# Editing a helical minibinder against KaiA

A protein surface that mixes leucines and aromatic rings with charged side chains and loops poses a problem of balance: a binder must cover the nonpolar groups while leaving the polar ones a partner or access to water. The target here is the N-terminal domain of the circadian clock oscillator protein KaiA from Synechocystis sp., and the binder has 64 residues in two helices.

Target sequence: MQSPLSLCLFAPEHVAHRLRSIFQGDRHYLSTFQALDDFCAFLEDKPERIDCLLVYYEANSLPVLNRLYEQGRLLPIILLEPSPSALAKTTDEHPTIVYHNAEIHLPESQWSELPTVVDRAIAHYLHLGPICTLPNQTETIPAPIVDESSQSFLLLQQRRLADKLKERL

Starting binder sequence: NRRALRYIREFFAFRRYLLRLYRLAVKLLIDNGASRESLIKFYEDFRELFRDLYEFFRKKIRRA

This is the structural model for those sequences.
């Protein structure tokens, strides 16, 4: 039998209530958050046991997506798309907001499939290897180990970023 | 696998470093009056860099 999976949801309570019903009797444990500060604190304090993030895509969620980007977390994210009218509001005025690791945009009509979609997102993410969850030990991470290929790759990415910055200036 | 865990930690370190550089670059662009379109294109450029970072470490982890 597969180990339980830990899911984190940022969404209004009425969405959270609905998702708890969808995951009822499933091996997925759902932690839900309505406030940005609570969500971010949980992500910083509970790093190693989160298997998938669920984010309700609305204007209040844009700071969350940006914060996930800043933290550099490597885990699957499912964007729960609200009704078409609500979605239109969230995309119009913030072109610089970056979400990261969004693997799947799931329209509301398909939310009943979430247990399957979550399993698929985790499997796709874990295509990297046998590790089911990635440790997120950020507090005292040592300097990167000198590995010639990794160092060369990093320098290349730095050069690419600098070149693109020059293009956009 | 201890080697795979090392590469995962390396990925997070490199990603954090590149994200920090990106943030500073975005701040520089904003301070120099970059247009909304330039900021969007720069974000798209960064997404390409991130995809390459992810693929690079994915291959290393798979081979570990």
């Amino acid at each position: 039998m597969q180990s339980p999976l830990s899911l984190c949801l940022f969404a209004p309570e009425h969405v959270a209530h609905r998702l708890r019903s969808i995951f009822q009797g499933d091996r997925h444990y759902l932690s839900t958050f309505q406030a940005l500060d609570d969500f971010c604190a949980f992500l910083e304090d509970k790093p190693e046991r989160i298997d998938c993030l669920l984010v309700y895509y609305e204007a209040n969620s844009l700071p969350v997506l940006n914060r996930l980007y800043e933290q550099g977390r490597l885990l699957p994210i499912i964007l729960l798309e609200p009704s078409p009218s609500a979605l239109a509001k969230t995309t119009d005025e913030h072109p610089t907001i970056v979400y990261h690791n969004a693997e799947i945009h799931l329209p509301e009509s398909q939310w009943s499939e979430l247990p399957t979609v979550v399993d698929r997102a985790i499997a796709h993410y874990l295509h990297l290897g046998p590790i089911c969850t990635l440790p997120n030990q950020t507090e005292t991470i040592p300097a990167p180990i000198v590995d010639e290929s990794s160092q060369s790759f990093l320098l290349l990415q730095q050069r690419r970023l600098a070149d693109k910055l020059k293009e956009r200036l | 696998n201890r080697r795979a865990l090392r590469y995962i930690r390396e990925f997070f370190a490199f990603r954090r470093y590149l994200l920090r550089l990106y943030r500073l670059a975005v701040k520089l662009l904003i301070d120099n009056g970059a247009s909304r379109e330039s900021l969007i294109k720069f974000y798209e450029d960064f997404r390409e860099l991130f995809r390459d970072l992810y693929e690079f470490f994915r291959k290393k982890i798979r081979r570990a």

All structures and binding outcomes here are computed predictions, not measurements. Each step edits the current lead, the best design so far, and is judged against it. Edited residues belong to the binder, and the residues they contact belong to the target.

## 1. R16D

The edit reverses a charge on helix 1. The starting design has no reliable placement, so R16 has no assignable contacts. The modelled interface improves, and this variant becomes the current lead. The binder now adopts a defined pose, although D16 makes no lasting contact. The benefit may be indirect, perhaps from reducing the positive charge of an arginine-rich helix.

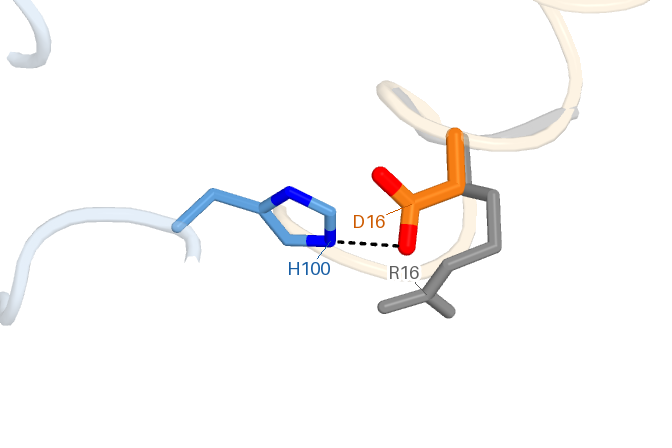
R16D near target H100, with the old binder overlaid on the new pose; the old side chain is gray, the new one orange and target residues blue. Only one of the repeated predictions is pictured each time, with dashes for its possible hydrogen bonds; the text goes by what most predictions agree on, which may be fewer bonds.

## 2. R15T, L29W, K41L

On helix 1, R15 hydrogen-bonds to target H100, and L29 rests against L165, R168 and L169. K41, on helix 2, also meets R168. The variant is predicted to bind more weakly and is dropped. Its placement is uncertain; a lost hydrogen bond or crowding by tryptophan could contribute.

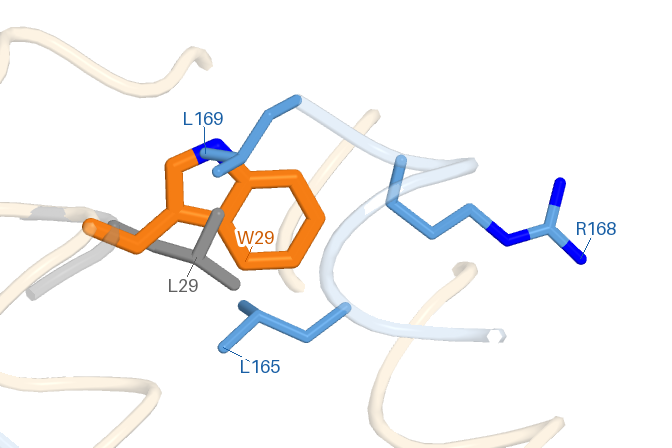
L29W with target L165, R168 and L169, the old binder overlaid on the new pose.

## 3. L19W, F56D

L19 on helix 1 contacts target L74, while F56 on helix 2 lies against S150 and F153. Predicted binding is about the same, and the current lead stays. The variant has no dependable pose, so this is weak evidence that either position tolerates change.

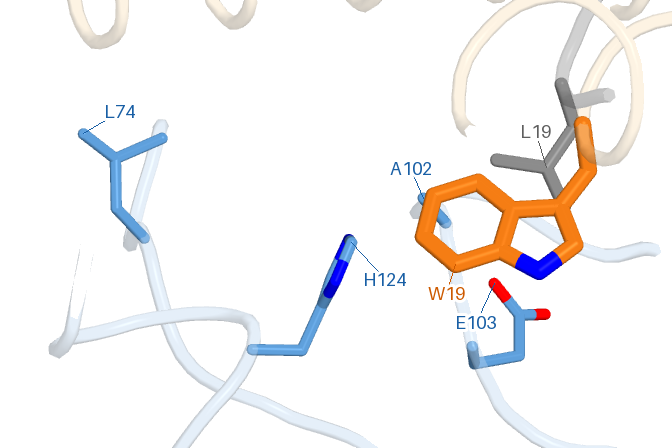
L19W with target L74, A102, E103 and H124.

## 4. R47E, L49I

Both edits fall on helix 2, where R47 grazes target G72 and L74, and L49 sits against Q157, R160 and L161. The pair is predicted to boost binding and is carried forward. I49 keeps the same partners, E47 only brushes L74, and the pose shifts, costing binder R15 its hydrogen bond to target H100. These contacts do not explain the gain, though a less positive helix may suit the site's arginines.

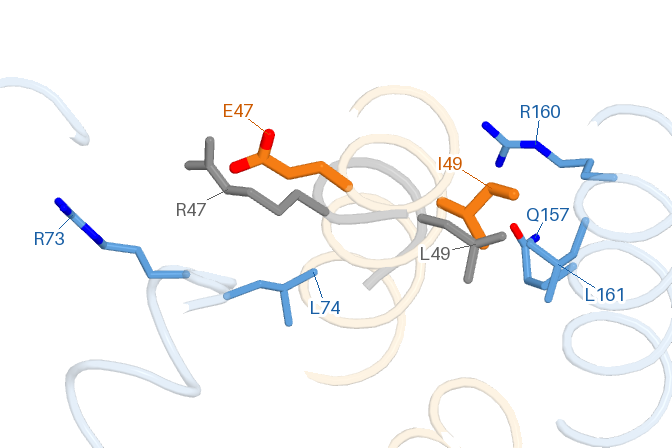
L49I and R47E with target R73, L74, Q157, R160 and L161.

## 5. R20S, Y43N, D52I

R20 on helix 1 touches target I141. On helix 2, Y43 contacts L74 and Y125 and hydrogen-bonds to the L74 backbone, while D52 forms a salt bridge with R160. The modelled interface deteriorates, so the edits are discarded. In a shifted pose, S20 bonds to the I141 backbone, N43 moves to I131 and I52 meets F153. Losing the salt bridge and the bond to L74 plausibly outweighs these additions.

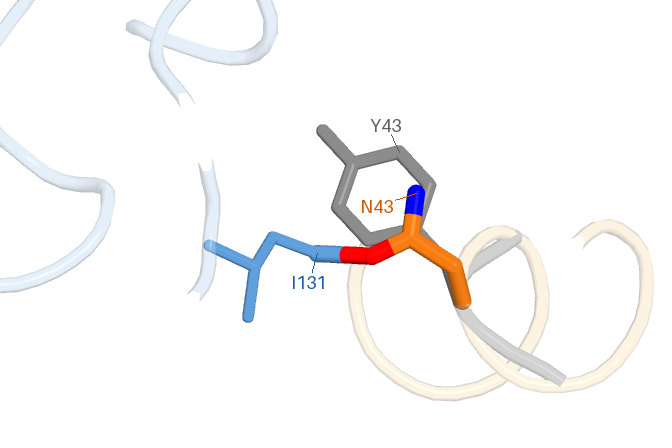
Y43N with target I131, the old binder overlaid on the new pose.

## 6. F42M, F56S

Two helix 2 rings are replaced: F42, nestled among target L161, K164, L165 and R168, and F56, beside S150 and F153. The combination is predicted to be harmful and is not kept. No clear binding mode remains, perhaps because methionine and serine together supply too little nonpolar surface along this target helix.

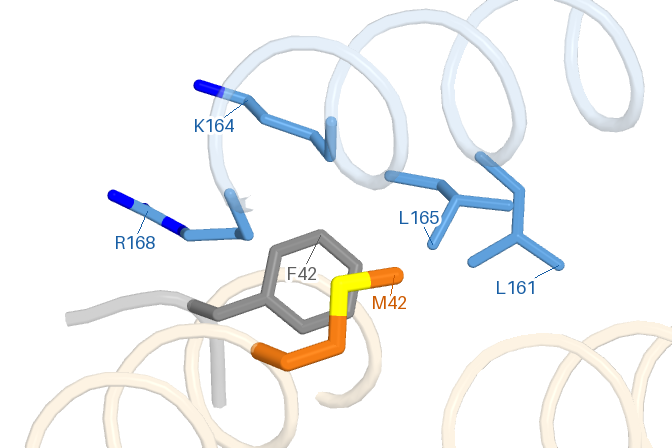
F42M with target L161, K164, L165 and R168.

## 7. A25W, L29I, F50W

A25 and L29 on helix 1 share target L165, with L29 also reaching R168 and L169. F50 on helix 2 covers G72 and L74. The edits are predicted to diminish binding, and the current lead stands. W25 spreads over L161, A162 and L165, I29 loses R168, and W50 relocates to T96, I97 and V98. Two bulky indoles may force the binder into a poorer position.

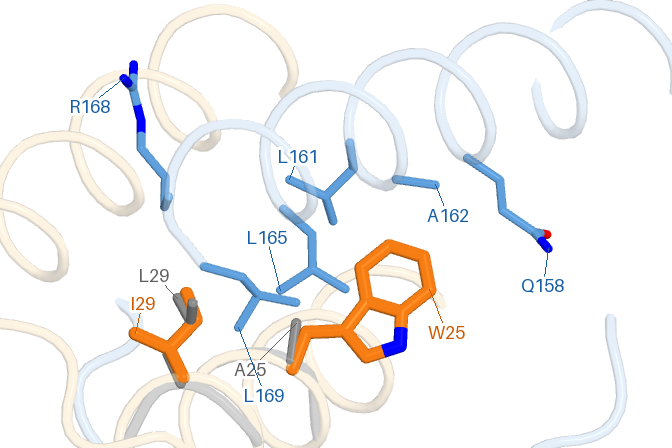
L29I and A25W with target L161, A162, L165, R168 and L169, the old binder overlaid on the new pose.

## 8. D16R, L28I, Y43R

D16 has no steady partner, L28 on helix 1 touches target L165, and Y43 engages L74 and Y125. The set is predicted to be harmless but brings no gain and is left behind. As the pose shifts, R16 hydrogen-bonds to T96 and pairs with E139, I28 retains L165, and R43 moves to I131. Gains and losses may cancel, and the advantage of aspartate at position 16 may depend on context.

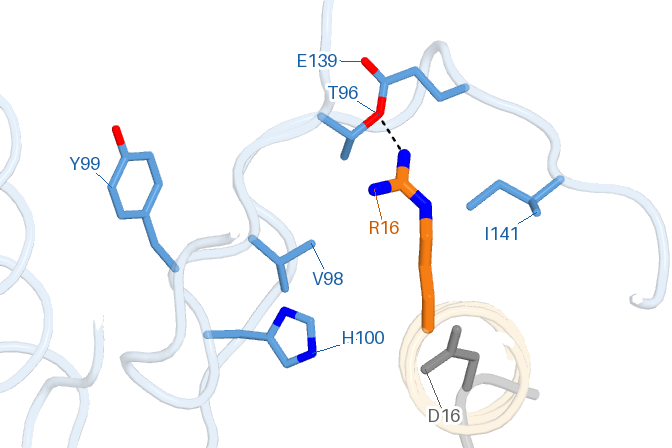
D16R with target T96, H100, E139 and I141.

## 9. L18V, E47V, D52Q

L18 on helix 1 lies against target L154 and Q157, E47 skims L74, and D52 pairs with R160. Weaker binding is predicted, and the variant is set aside. It cannot be placed reliably. Valine's shorter reach at position 18 and the removal of two negative charges are both possible causes.

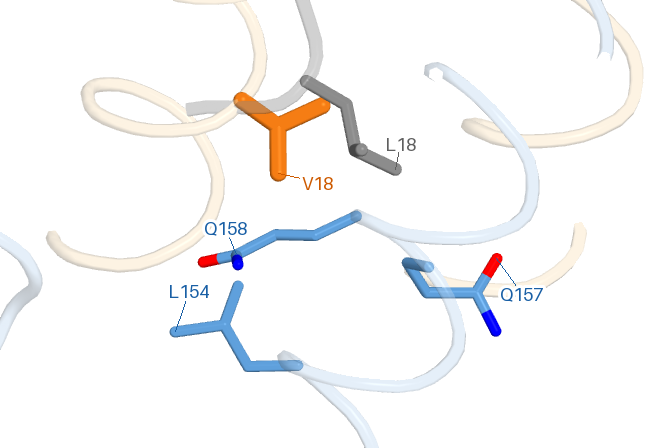
L18V with target L154, Q157 and Q158.

## 10. E48D

This edit shortens a helix 2 acid in glancing contact with target R160. The modelled interface is neither better nor worse, so E48 stays. D48 is just as peripheral, which probably explains the tolerance. The pose moves and binder R6 gains a salt bridge to target D147, without net benefit.

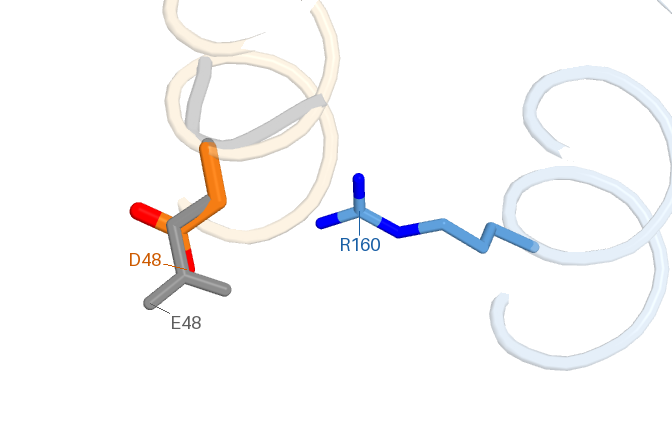
E48D with target R160, the old binder overlaid on the new pose.

## 11. E10Q

E10 on helix 1 touches target V146 and hydrogen-bonds to S150, but lies near the like charge of D147. The edit is predicted to be neutral and is not adopted. Q10 bonds to the backbone of P144 and V146 in a shifted pose, while binder K60 loses its bond to target S150. Relief of repulsion may be offset by the lost bonds to that serine.

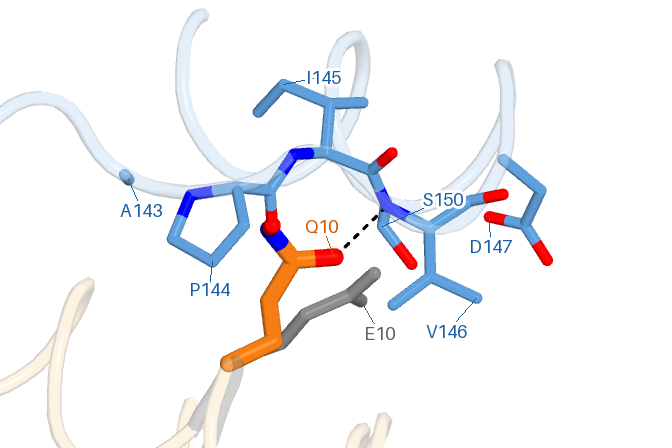
E10Q with target P144, V146, D147 and S150, the old binder overlaid on the new pose.

## 12. L19Y, I49L

In the current lead, L19 touches target H100, and I49 contacts Q157, R160 and L161. The modelled interface deteriorates slightly, and neither edit is retained. Y19 meets Y125, L49 keeps the same neighbours, and a change of pose separates binder K41 from target R168. That rearrangement may account for the small cost, which cannot be assigned to either edit.

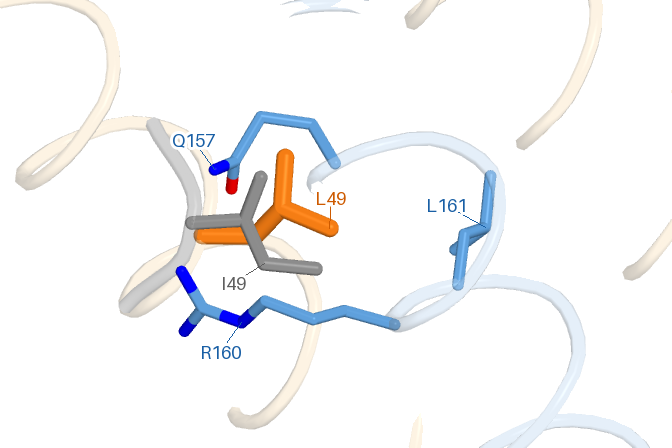
I49L with target Q157, R160 and L161.

## 13. F11W, L19S, R23S

Along helix 1, F11 contacts target Y69, L19 contacts H100 and R23 contacts P130. This variant is predicted to bind more weakly and goes no further. The binder shifts, W11 adds a hydrogen bond to the Y69 backbone, and both serines reach Y99, S23 through a hydrogen bond. The new contacts offer no clear reason for the decline.

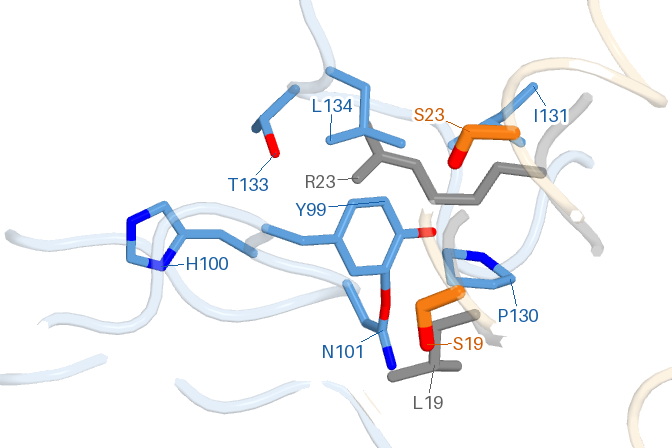
R23S and L19S with target Y99, H100, P130, I131 and L134.

## 14. F12S, R15L

F12 on helix 1 leans on target Y69 and V98, while R15 lightly touches those residues and Y99. The pair is predicted to be probably harmful, leaving the current lead in place. In the altered pose, the S12 backbone hydrogen-bonds to H100, and L15 lies against the same histidine. Any loss may reflect the missing aromatic packing, or the broken bond between binder K60 and target S149.

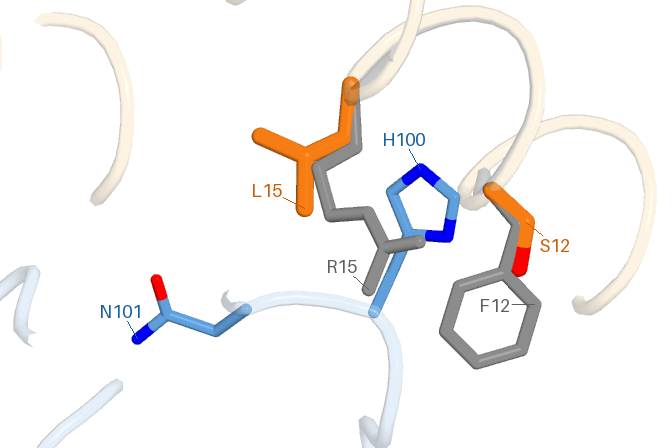
F12S and R15L with target H100 and N101, the old binder overlaid on the new pose.

## 15. R6K, L28F, D45Y

R6 on helix 1 just reaches target D147, and L28 touches L165. D45 on helix 2 contacts K164 and forms a salt bridge with R168. The edits are predicted to diminish binding and are rejected. The model finds no trustworthy pose. Tyrosine cannot preserve the salt bridge, and the two added rings may crowd the target helix.

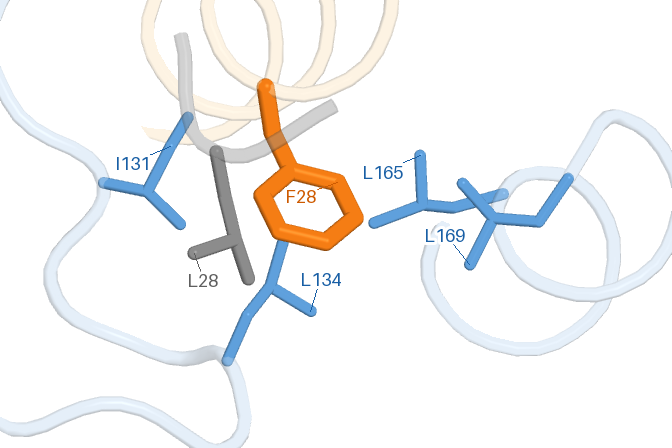
L28F with target I131, L134, L165 and L169.

## 16. F14K, Y17H, I49W

On helix 1, F14 covers target P144, V146, S150 and L154, while Y17 spans I141, A143, P144 and L154 and hydrogen-bonds to Q158. I49 adjoins Q157, R160 and L161. The modelled interface deteriorates sharply, and the current lead is unchanged. No convincing pose survives. A charge in a largely nonpolar patch, a smaller ring at position 17 and extra bulk at position 49 could each contribute.

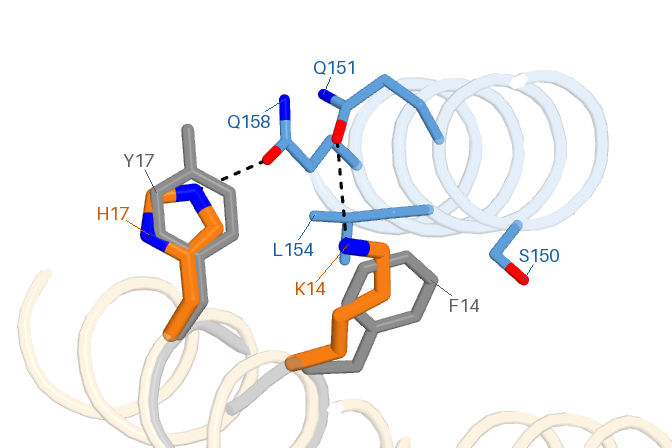
F14K and Y17H with target S150, Q151, L154 and Q158, the old binder overlaid on the new pose.

## 17. F14M, L24R, Y43Q

F14 occupies the patch around target V146 and L154, L24 on helix 1 has no consistent contact, and Y43 meets L74 and Y125. The variant is predicted to bind far more tightly and becomes the current lead.

M14 retains V146, S150 and L154. R24 lies along P135, Q137 and I141 and hydrogen-bonds to the E139 backbone. Q43 gives up Y125 but preserves the bond to the L74 backbone, which the earlier asparagine and arginine variants lack. The pose also shifts, bringing binder Y22 onto target L161 and binder E47 onto target G72. A new hold on the target loop, with the older anchors largely intact, is a plausible explanation, though no edit is tested alone.

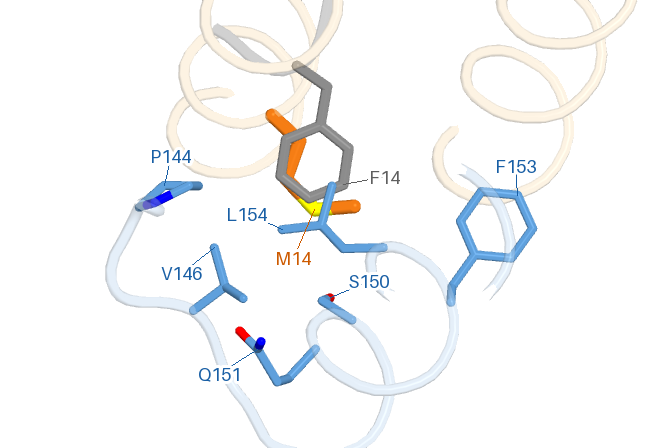
F14M with target P144, V146, S150, F153 and L154.

## 18. E10Q

E10 now hydrogen-bonds to target S150 and the D147 backbone, still touching V146 and lying near the D147 charge. Predicted binding hardly changes, so glutamate remains. Q10 keeps V146 and S150. Elsewhere, binder F11 and F12 gain target I97, while binder Y17 loses its bond to target Q158. Together with step 11, this suggests that the charge at position 10 matters little.

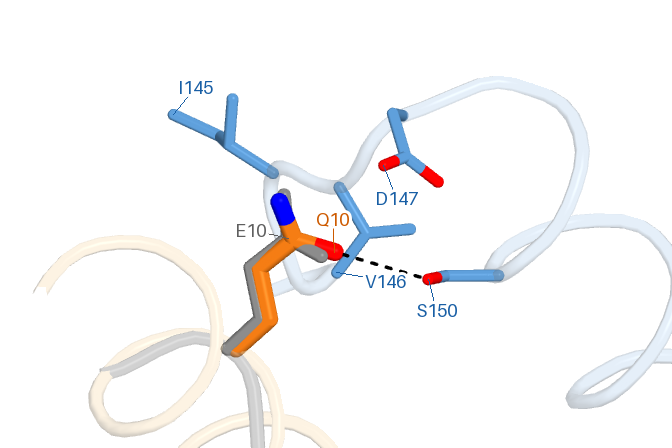
E10Q with target I145, V146, D147 and S150, the old binder overlaid on the new pose.

## 19. N32A, I40R

N32 on helix 1 contacts target L169, and I40 on helix 2 rests against target R49. The pair is predicted to be harmless without being helpful, and is not carried forward. A32 scarcely reaches L169. R40 gains a salt bridge with D51 and a backbone hydrogen bond to R49, but places its charge near that arginine, so attraction may be balanced by repulsion and lost packing.

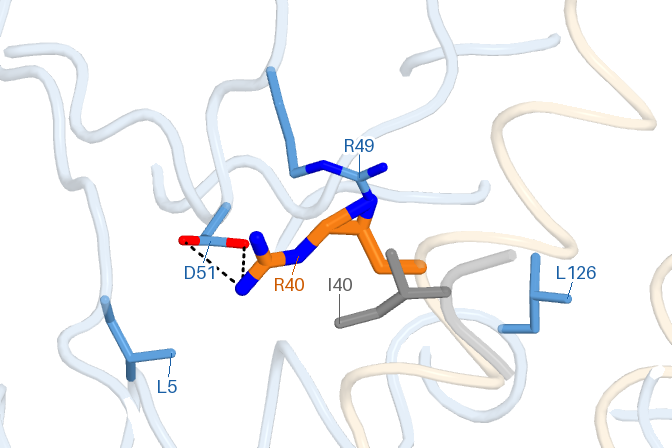
I40R with target L5, R49, D51 and L126.

## The final design and what the target favors

The best design comes from step 17 and carries F14M, R16D, L24R, Y43Q, R47E and L49I. It is predicted to bind far more tightly than the start, with moderate confidence in the modelled interface.

Final binder sequence: NRRALRYIREFFAMRDYLLRLYRRAVKLLIDNGASRESLIKFQEDFEEIFRDLYEFFRKKIRRA

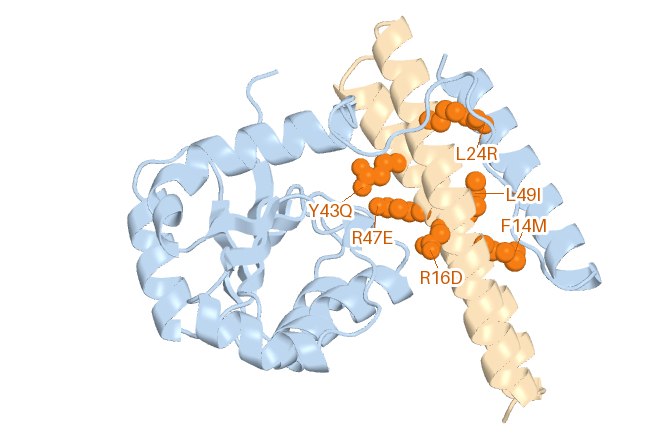
The final complex, with the target pale blue, the binder pale orange and side chains that differ from the start as orange spheres.

The predictions favor a nonpolar face along the target helix from S150 to R168, supplied by binder M14, Y17, L18, A25, L29, F42, I49, L53 and F56. Aliphatic side chains suit positions 18, 29 and 49, alanine suits 25, and rings suit 17, 42 and, less certainly, 56. Position 14 accommodates methionine or phenylalanine. Binder F11, F50 and Y54 form a second aromatic patch around target Y69.

Around this core, the models favor long polar side chains that reach loop backbones: binder R24 to target E139, and binder Q43 and E47 to target L74. They also favor acids at binder positions 45 and 52, opposite target R168 and R160. Conservative edits at positions 10 and 48 make little predicted difference.

The predictions argue against removing those salt bridges, putting a charge at position 14, shrinking several core side chains together, or adding tryptophan at positions 25, 29, 49 or 50. These cautions are inferred from combined edits, so each is provisional. Added contacts alone are a poor guide, since several variants gain them in a shifted pose with no improvement in predicted binding.